# Mutations in a nanobody designed against an RCK C-terminal domain

The target was the RCK C-terminal domain of the putative transport protein NT01EI_3867 from Edwardsiella ictaluri.

Target sequence: RDFDSRNGHSHELLQTMNIMVRNPNLSGLSIQEVPILNSDTIVCSRLKRGDFLMVPLPTTQIESGDLLHLVGQKQELENARLVIGE

Starting nanobody, numbered sequentially: QLQLQESGPGLVKPSETLSLTCTVSGGSVLSPGYYSGWIRQPPGKGLEWIGDIDSSGITLYNPSLENRVTISVDTSKNQFSLKLSSVTAADTAVYYCARHRDIEEETSGILVRGQGTLVTVSS

Here is the predicted structure of the unmutated complex.
């Protein structure tokens, strides 16, 4: 059995997702103000705004059109896509 | 296919430097469009992004760690490494090396990573 199967449900299958922020209700909120981005199982490692690339802080405000690089479990990332990108 | 494997000491004394190496097989350590980097998870806490290095050798680090962290590549051994200086008990964690796609467009995929190695900081 591979390592991921033996470690159970926590961090067993980490995935990546680049999600564009399309939900207008999130524009202007900081990372720490968006619950799905503060899950213990998701980390946002990068934010791209136009040609500008940064490592976001919890206080970094997001805007429509931002591209977020997330790492986490598949179901959590799919939920994040629904909240953030739709 | 592409595989990553962490190696290094599992026990590090406080104030010393944590040093880990990731060996890449089945592909190149430097590939355009990809970053190679490190993630950790302290016991009972969430995932923390440490930093990564791109195919041109440019590094980007978590601001909370950047004064203590160095990520480097040895292309002759197809390896990249992590050094975290001045460690304390707070640096005890499972450390994973990982490869991820550059952030150019909406994408998704499996994080290619090692199985993880526990590093304990203790006297």
């Amino acid at each position: 059995r591979d390592f991921d199967s033996r470690n159970g449900h926590s961090h067993e299958l980490l995935q990546t997702m680049n999600i564009m922020v399309r939900n207008p209700n999130l524009s202007g909120l900081s990372i720490q103000e968006v619950p799905i981005l503060n899950s213990d199982t998701i980390v946002c490692s990068r934010l791209k705004r136009g040609d500008f690339l940064m490592v976001p802080l919890p206080t970094t405000q997001i805007e429509s059109g931002d591209l977020l690089h997330l790492v986490g479990q598949k179901q959590e990332l799919e939920n994040a896509r629904l909240v953030i990108g739709e | 296919q592409l595989q990553l494997q962490e190696s290094g000491p599992g026990l590090v004394k406080p104030s010393e430097t944590l040093s880990l190496t990731c060996t890449v097989s089945g592909g190149s350590v430097l590939s355009p469009g990809y970053y190679s980097g490190w993630i950790r998870q302290p016991p009972g806490k969430g995932l923390e992004w440490i930093g990564d290095i791109d195919s041109s050798g440019i590094t980007l680090y978590n601001p909370s760690l950047e004064n203590r962290v160095t990520i480097s590549v040895d292309t002759s051994k197809n390896q990249f490494s992590l050094k975290l200086s001045s460690v304390t008990a707070a640096d005890t964690a499972v450390y994973y090396c990982a490869r991820h796609r550059d952030i150019e467009e909406e994408t998704s995929g499996i994080l290619v990573r090692g199985q993880g190695t526990l590093v304990t900081v203790s006297s």

All structures and outcomes were computed predictions, and none was confirmed by experiment.

## Y35→E, T107→N, S108→H and I110→Q

Given these mutations, the variant was expected to bind about as well as the parent sequence, which was retained. Binder E35 replaced tyrosine packing with a salt bridge to target R46, and binder H108 added a hydrogen bond to target Q15. Binder I103 lost its contacts with target K48, possibly offsetting these gains.

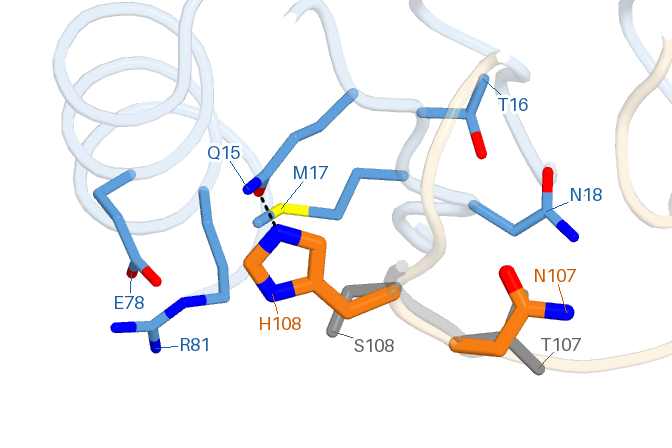
Binder T107→N and S108→H, with old side chains in gray, new ones in orange, and target residues including Q15, M17 and N18 in blue. The close-ups each come from a single predicted structure, whose polar contacts are dashed; only those that persist from model to model count as bonds in the text.

## E104→L, E106→Y, G109→Q and L111→Y

This variant's predicted grip on the target was looser than before, and it was discarded. It could not be placed reliably, so its contacts were unknown. The mutations removed the CDR3 glutamates that had paired with target K48 and R22, a plausible but unisolated cause.

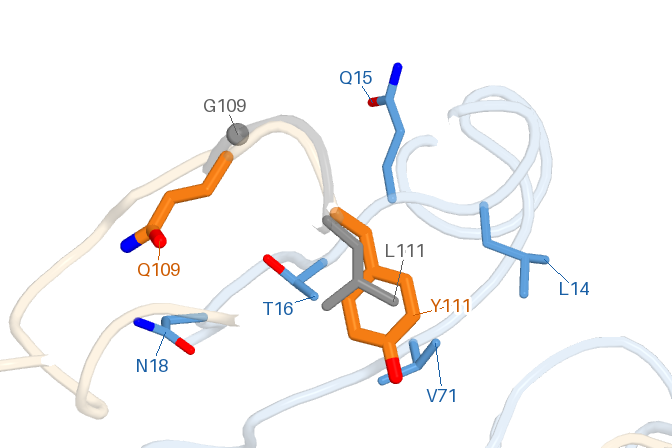
Binder L111→Y and G109→Q with target L14, Q15 and T16.

## D102→S

Introduced into this binder, D102→S was a neutral change for predicted binding and was not kept. Both aspartate and serine only grazed target N18, suggesting that the charge contributed little.

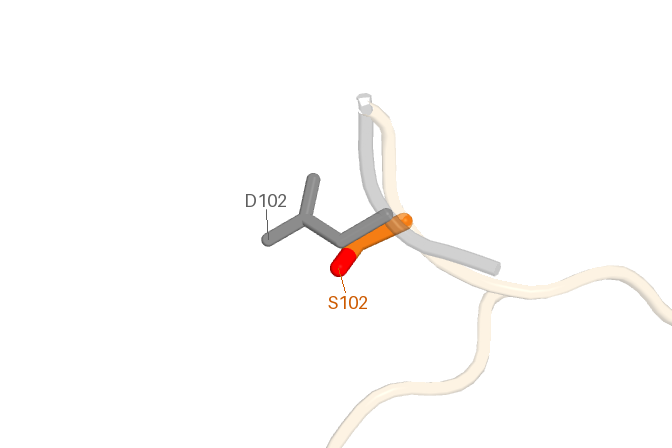
The site of binder D102→S, with no target residue close enough to draw.

## R101→I and G109→S

With R101→I and G109→S in place, predicted binding rose sharply, and the variant became the parent sequence. Binder S109 preserved glycine's backbone pairing with target T16, while I101, like the arginine, made only marginal contact. Nearby, binder H100, D102 and I110 gained hydrogen bonds to target H69, N18 and Q15, respectively. Replacing a long cationic side chain with a strand-favoring one may have settled CDR3 against the target, although this variant did not separate the mutations.

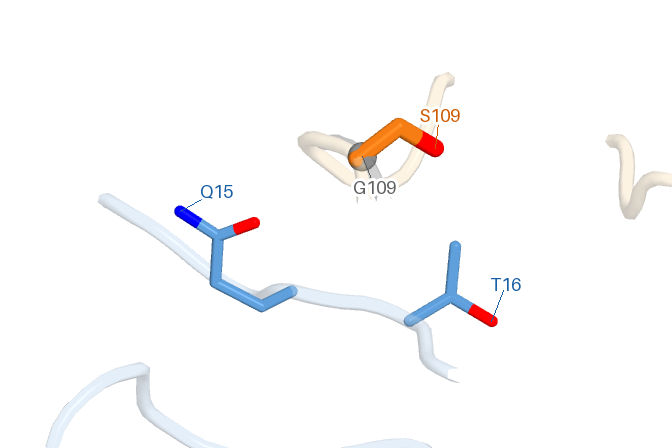
Binder G109→S beside target Q15 and T16.

## L60→W, H100→I, E105→Y and T107→W

These mutations, when placed in the parent sequence, shifted modelled binding unfavorably and were dropped. Binder W60 reached additional target residues, L53 and M54. However, binder I100 lost contact with target H69, and Y105 and W107 gave up hydrogen bonds to target N18, though W107 kept its backbone pairing. The added bulk may have suited this strand poorly.

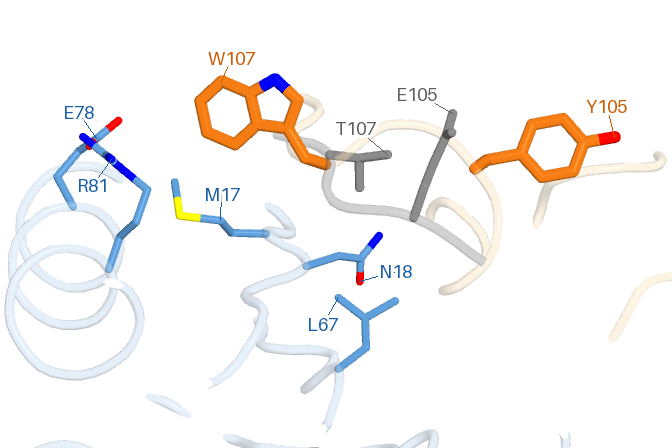
Binder T107→W and E105→Y near target M17, N18 and L67.

## S36→W

Between S36→W and the parent sequence, a slight predicted advantage went to the variant, which was carried forward. Neither residue at this CDR1 position touched the target consistently, so the contacts did not explain the gain.

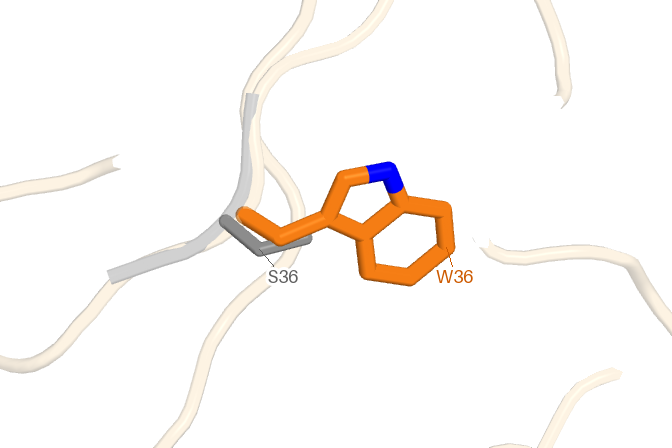
Binder S36→W, with no target residue within drawing distance.

## E104→D and L111→V

Given E104→D and L111→V, the variant was expected to fall far short of the parent sequence in binding, and it was rejected. The shorter binder D104 lost the salt bridge to target K48. Binder V111 lay against target L13 and lacked leucine's backbone pairing with target L14. Either mutation could have unsettled CDR3.

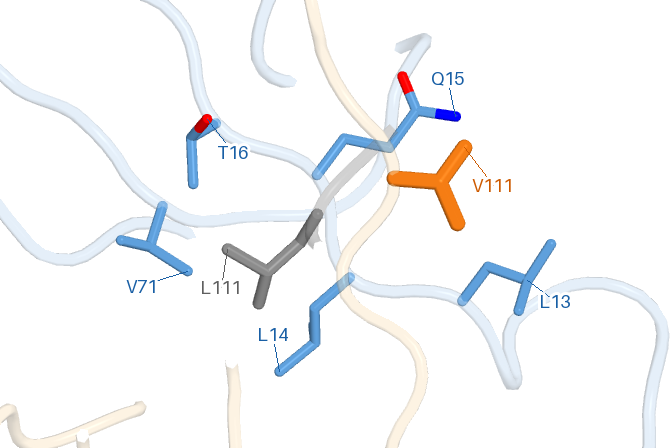
Binder L111→V among target L13, L14, T16 and V71.

## E104→D and L111→I

The computed grip of this variant was far looser than that of the parent sequence, which stayed in place. Binder D104 kept the salt bridge to target K48, so a broken ion pair could not explain the decline. Binder I111 still rested against target L14 but lost the backbone pairing, and binder H100 lost target H69. Both losses recurred from the preceding variant, suggesting a poorly seated loop.

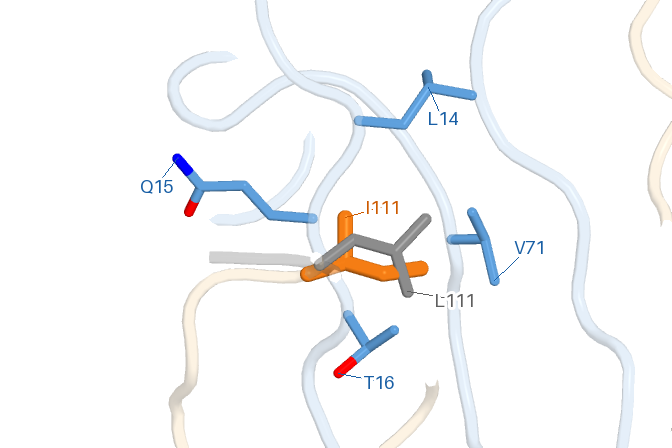
Binder L111→I with target L14, Q15, T16 and V71.

## D52→Y and E105→N

Introduced together, D52→Y and E105→N were a large setback for predicted binding and were not adopted. Binder Y52 hydrogen-bonded to target R46 but could not pair with its charge as aspartate had, whereas binder N105 preserved the backbone bond to target N18. This pointed tentatively to position 52, although binder D102 acquired a salt bridge to target R46 and binder E104 lost its own to target K48.

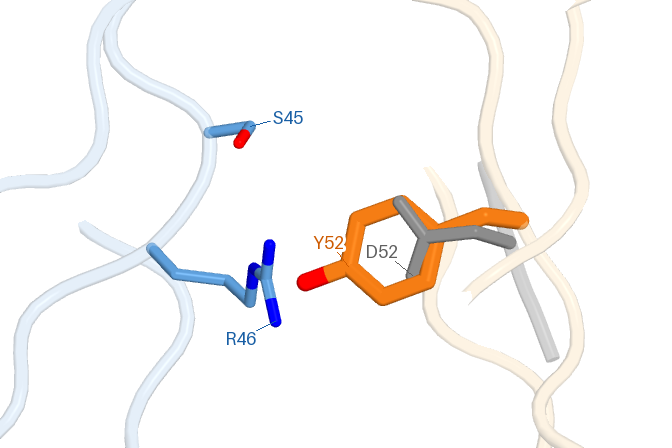
Binder D52→Y beside target S45 and R46.

## E106→M

With E106→M in place, modelled binding fell, and the glutamate was retained. It had formed a salt bridge with target R22 and a hydrogen bond to the backbone of target M20. Methionine instead lay against target R81 and G85 in a shifted pose, suggesting that the carboxylate helped position the loop.

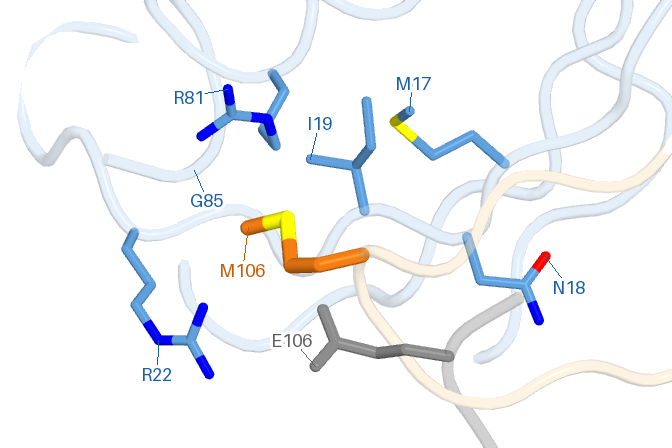
Binder E106→M near target N18, R22, R81 and G85, with the old binder superimposed on the new pose.

## L60→M, H100→F, D102→T and I110→P

These mutations, when placed in the parent sequence, left predicted binding about where it was and were not kept. Binder F100 traded histidine's hydrogen bond to target H69 for packing across target H69 and V71, perhaps an even exchange. The other substituted positions kept their previous contacts.

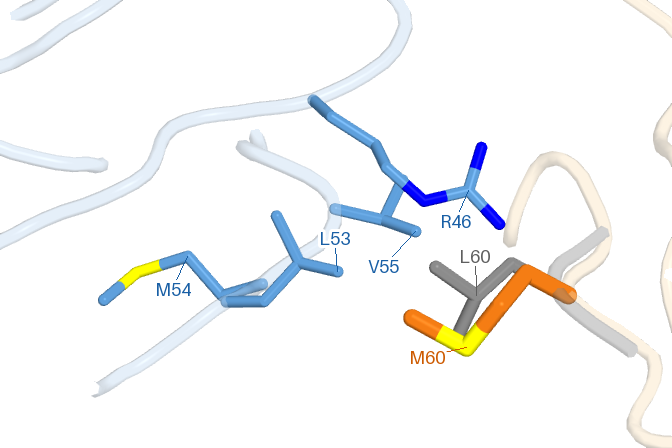
Binder L60→M with target R46, L53, M54 and V55.

## L60→M, E104→D, I110→P and L111→V

This variant roughly tied with the parent sequence in computed binding and did not replace it. Binder D104 held the salt bridge to target K48, V111 kept the backbone pairing with target L14, and P110 settled against target Q15. E104→D and L111→V were thus tolerated here, even though binder H100 again lost target H69. Proline may have restrained the neighboring backbone, but its effect was not separated from that of L60→M.

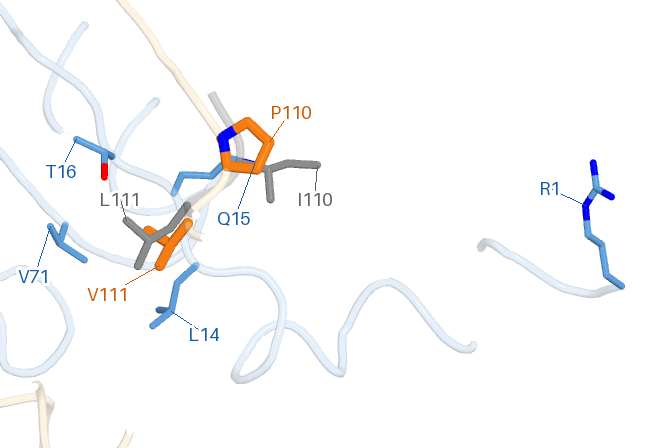
Binder L111→V and I110→P near target L14, Q15 and T16.

## T107→Y and S109→Q

Given T107→Y and S109→Q, the variant was expected to bind less well than the parent sequence and was set aside. Backbone pairing with target N18 and T16 persisted, but tyrosine lacked threonine's side-chain hydrogen bonds to target N18. An aromatic at binder position 107 and glutamine at 109 had each appeared in earlier unfavorable variants, suggesting a preference for smaller residues at one or both sites.

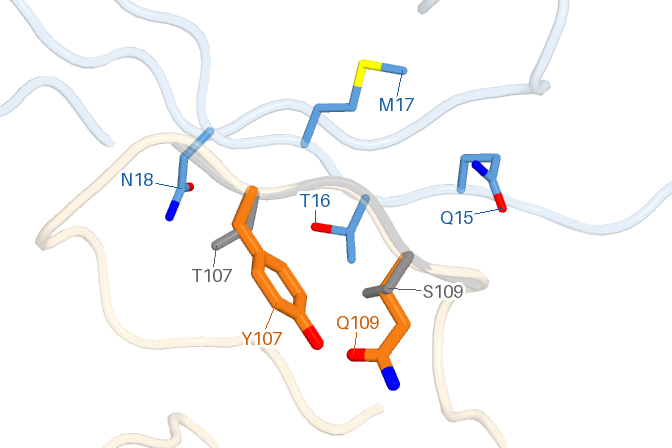
Binder T107→Y and S109→Q along target Q15 to N18.

## D52→E and Y61→V

The D52→E and Y61→V variant had a looser predicted grip than before and was discarded. Binder E52 retained the salt bridge to target R46, and position 61 still only brushed target V55. Binder H100 and T107 lost some contact with target H69 and N18, so the longer acid or the smaller residue at 61 may have acted indirectly.

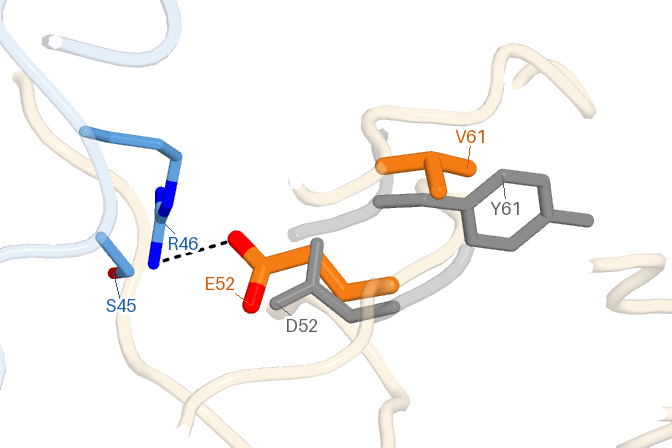
Binder D52→E and Y61→V with target S45 and R46.

## S109→G

The reversion S109→G was neutral for modelled binding, and serine stayed. Either residue paired with target T16 through its backbone. The serine side chain therefore appeared dispensable, implying that R101→I had supplied most of their earlier joint gain.

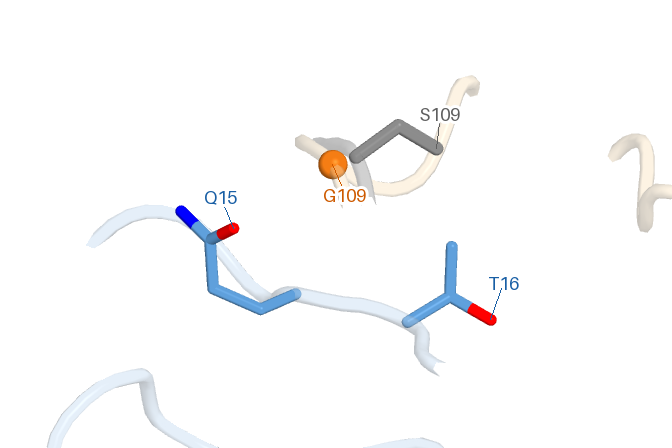
Binder S109→G beside target Q15 and T16.

## Y35→L

With Y35→L in place, predicted binding fell, and the parent sequence was retained. Binder Y35 had lain against target R46 and H69 and hydrogen-bonded to the latter. Leucine reached only the arginine, probably because it lacked tyrosine's length and hydroxyl group.

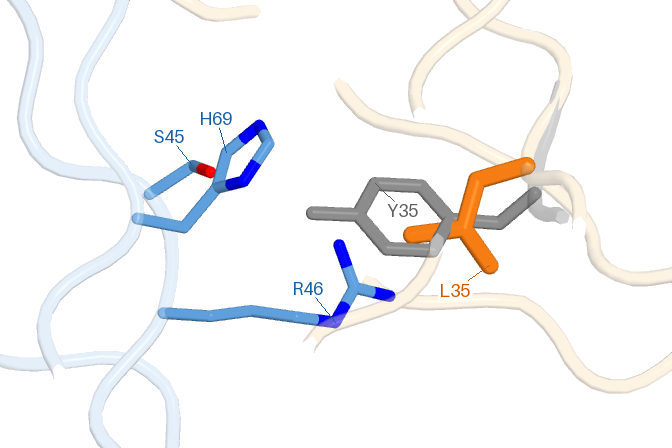
Binder Y35→L near target S45, R46 and H69.

## H100→F, D102→T, I110→P and L111→V

These mutations, when placed in the parent sequence, shifted predicted binding favorably and were adopted. Binder F100 lost the hydrogen bond to target H69 but packed against it and target V71. Binder V111 stayed paired with target L14 and added contact with target Q15, while T102 and P110 changed little locally. Broader nonpolar packing may have helped. The earlier neutral variant with F100 differed in having M60 and L111, so no single mutation could be credited.

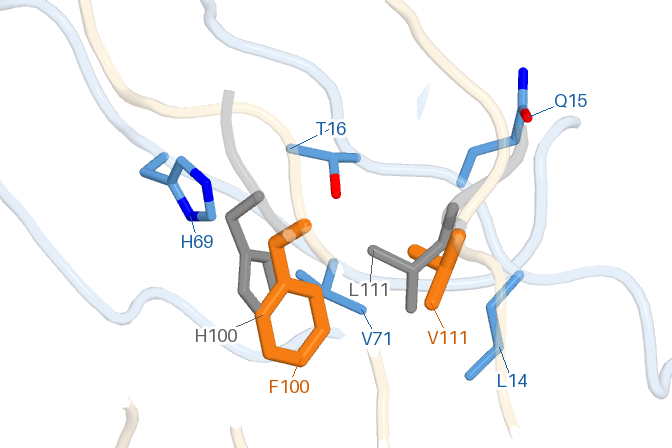
Binder L111→V and H100→F with target L14, Q15, T16, H69 and V71.

## The resulting design

The best design carried S36→W, H100→F, R101→I, D102→T, G109→S, I110→P and L111→V. It had a confidently modelled interface and was predicted to bind far better than the starting nanobody.

Final sequence: QLQLQESGPGLVKPSETLSLTCTVSGGSVLSPGYYWGWIRQPPGKGLEWIGDIDSSGITLYNPSLENRVTISVDTSKNQFSLKLSSVTAADTAVYYCARFITIEEETSSPVVRGQGTLVTVSS

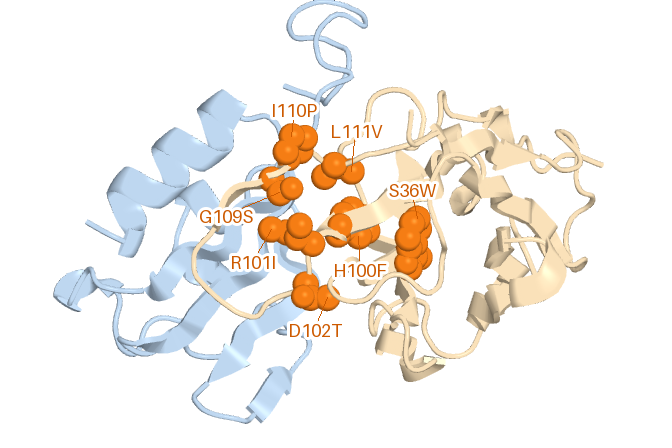
The whole complex, with the target in pale blue, the binder in pale orange and the mutated side chains as orange spheres.

## What the predictions favored

The predictions favored a CDR3 whose backbone paired with target N18, T16 and L14 through binder positions 107, 109 and 111. Compact residues suited 107 and 109, and isoleucine appeared preferable to arginine at 101. Valine at 111 fared well only in variants that also had proline at 110.

Acidic binder residues D52, E104 and E106 complemented target R46, K48 and R22, respectively. Binder Y35, F100 and I103 supplied aromatic and aliphatic packing around target H69, while binder W49, L60 and P63 covered the nonpolar surface around target V55.

The predictions disfavored replacing binder E106 with methionine or Y35 with leucine. Less certainly, since these changes came in combinations, they also disfavored replacing D52, placing aromatics at 107 or glutamine at 109, and breaking the backbone pairing at 111.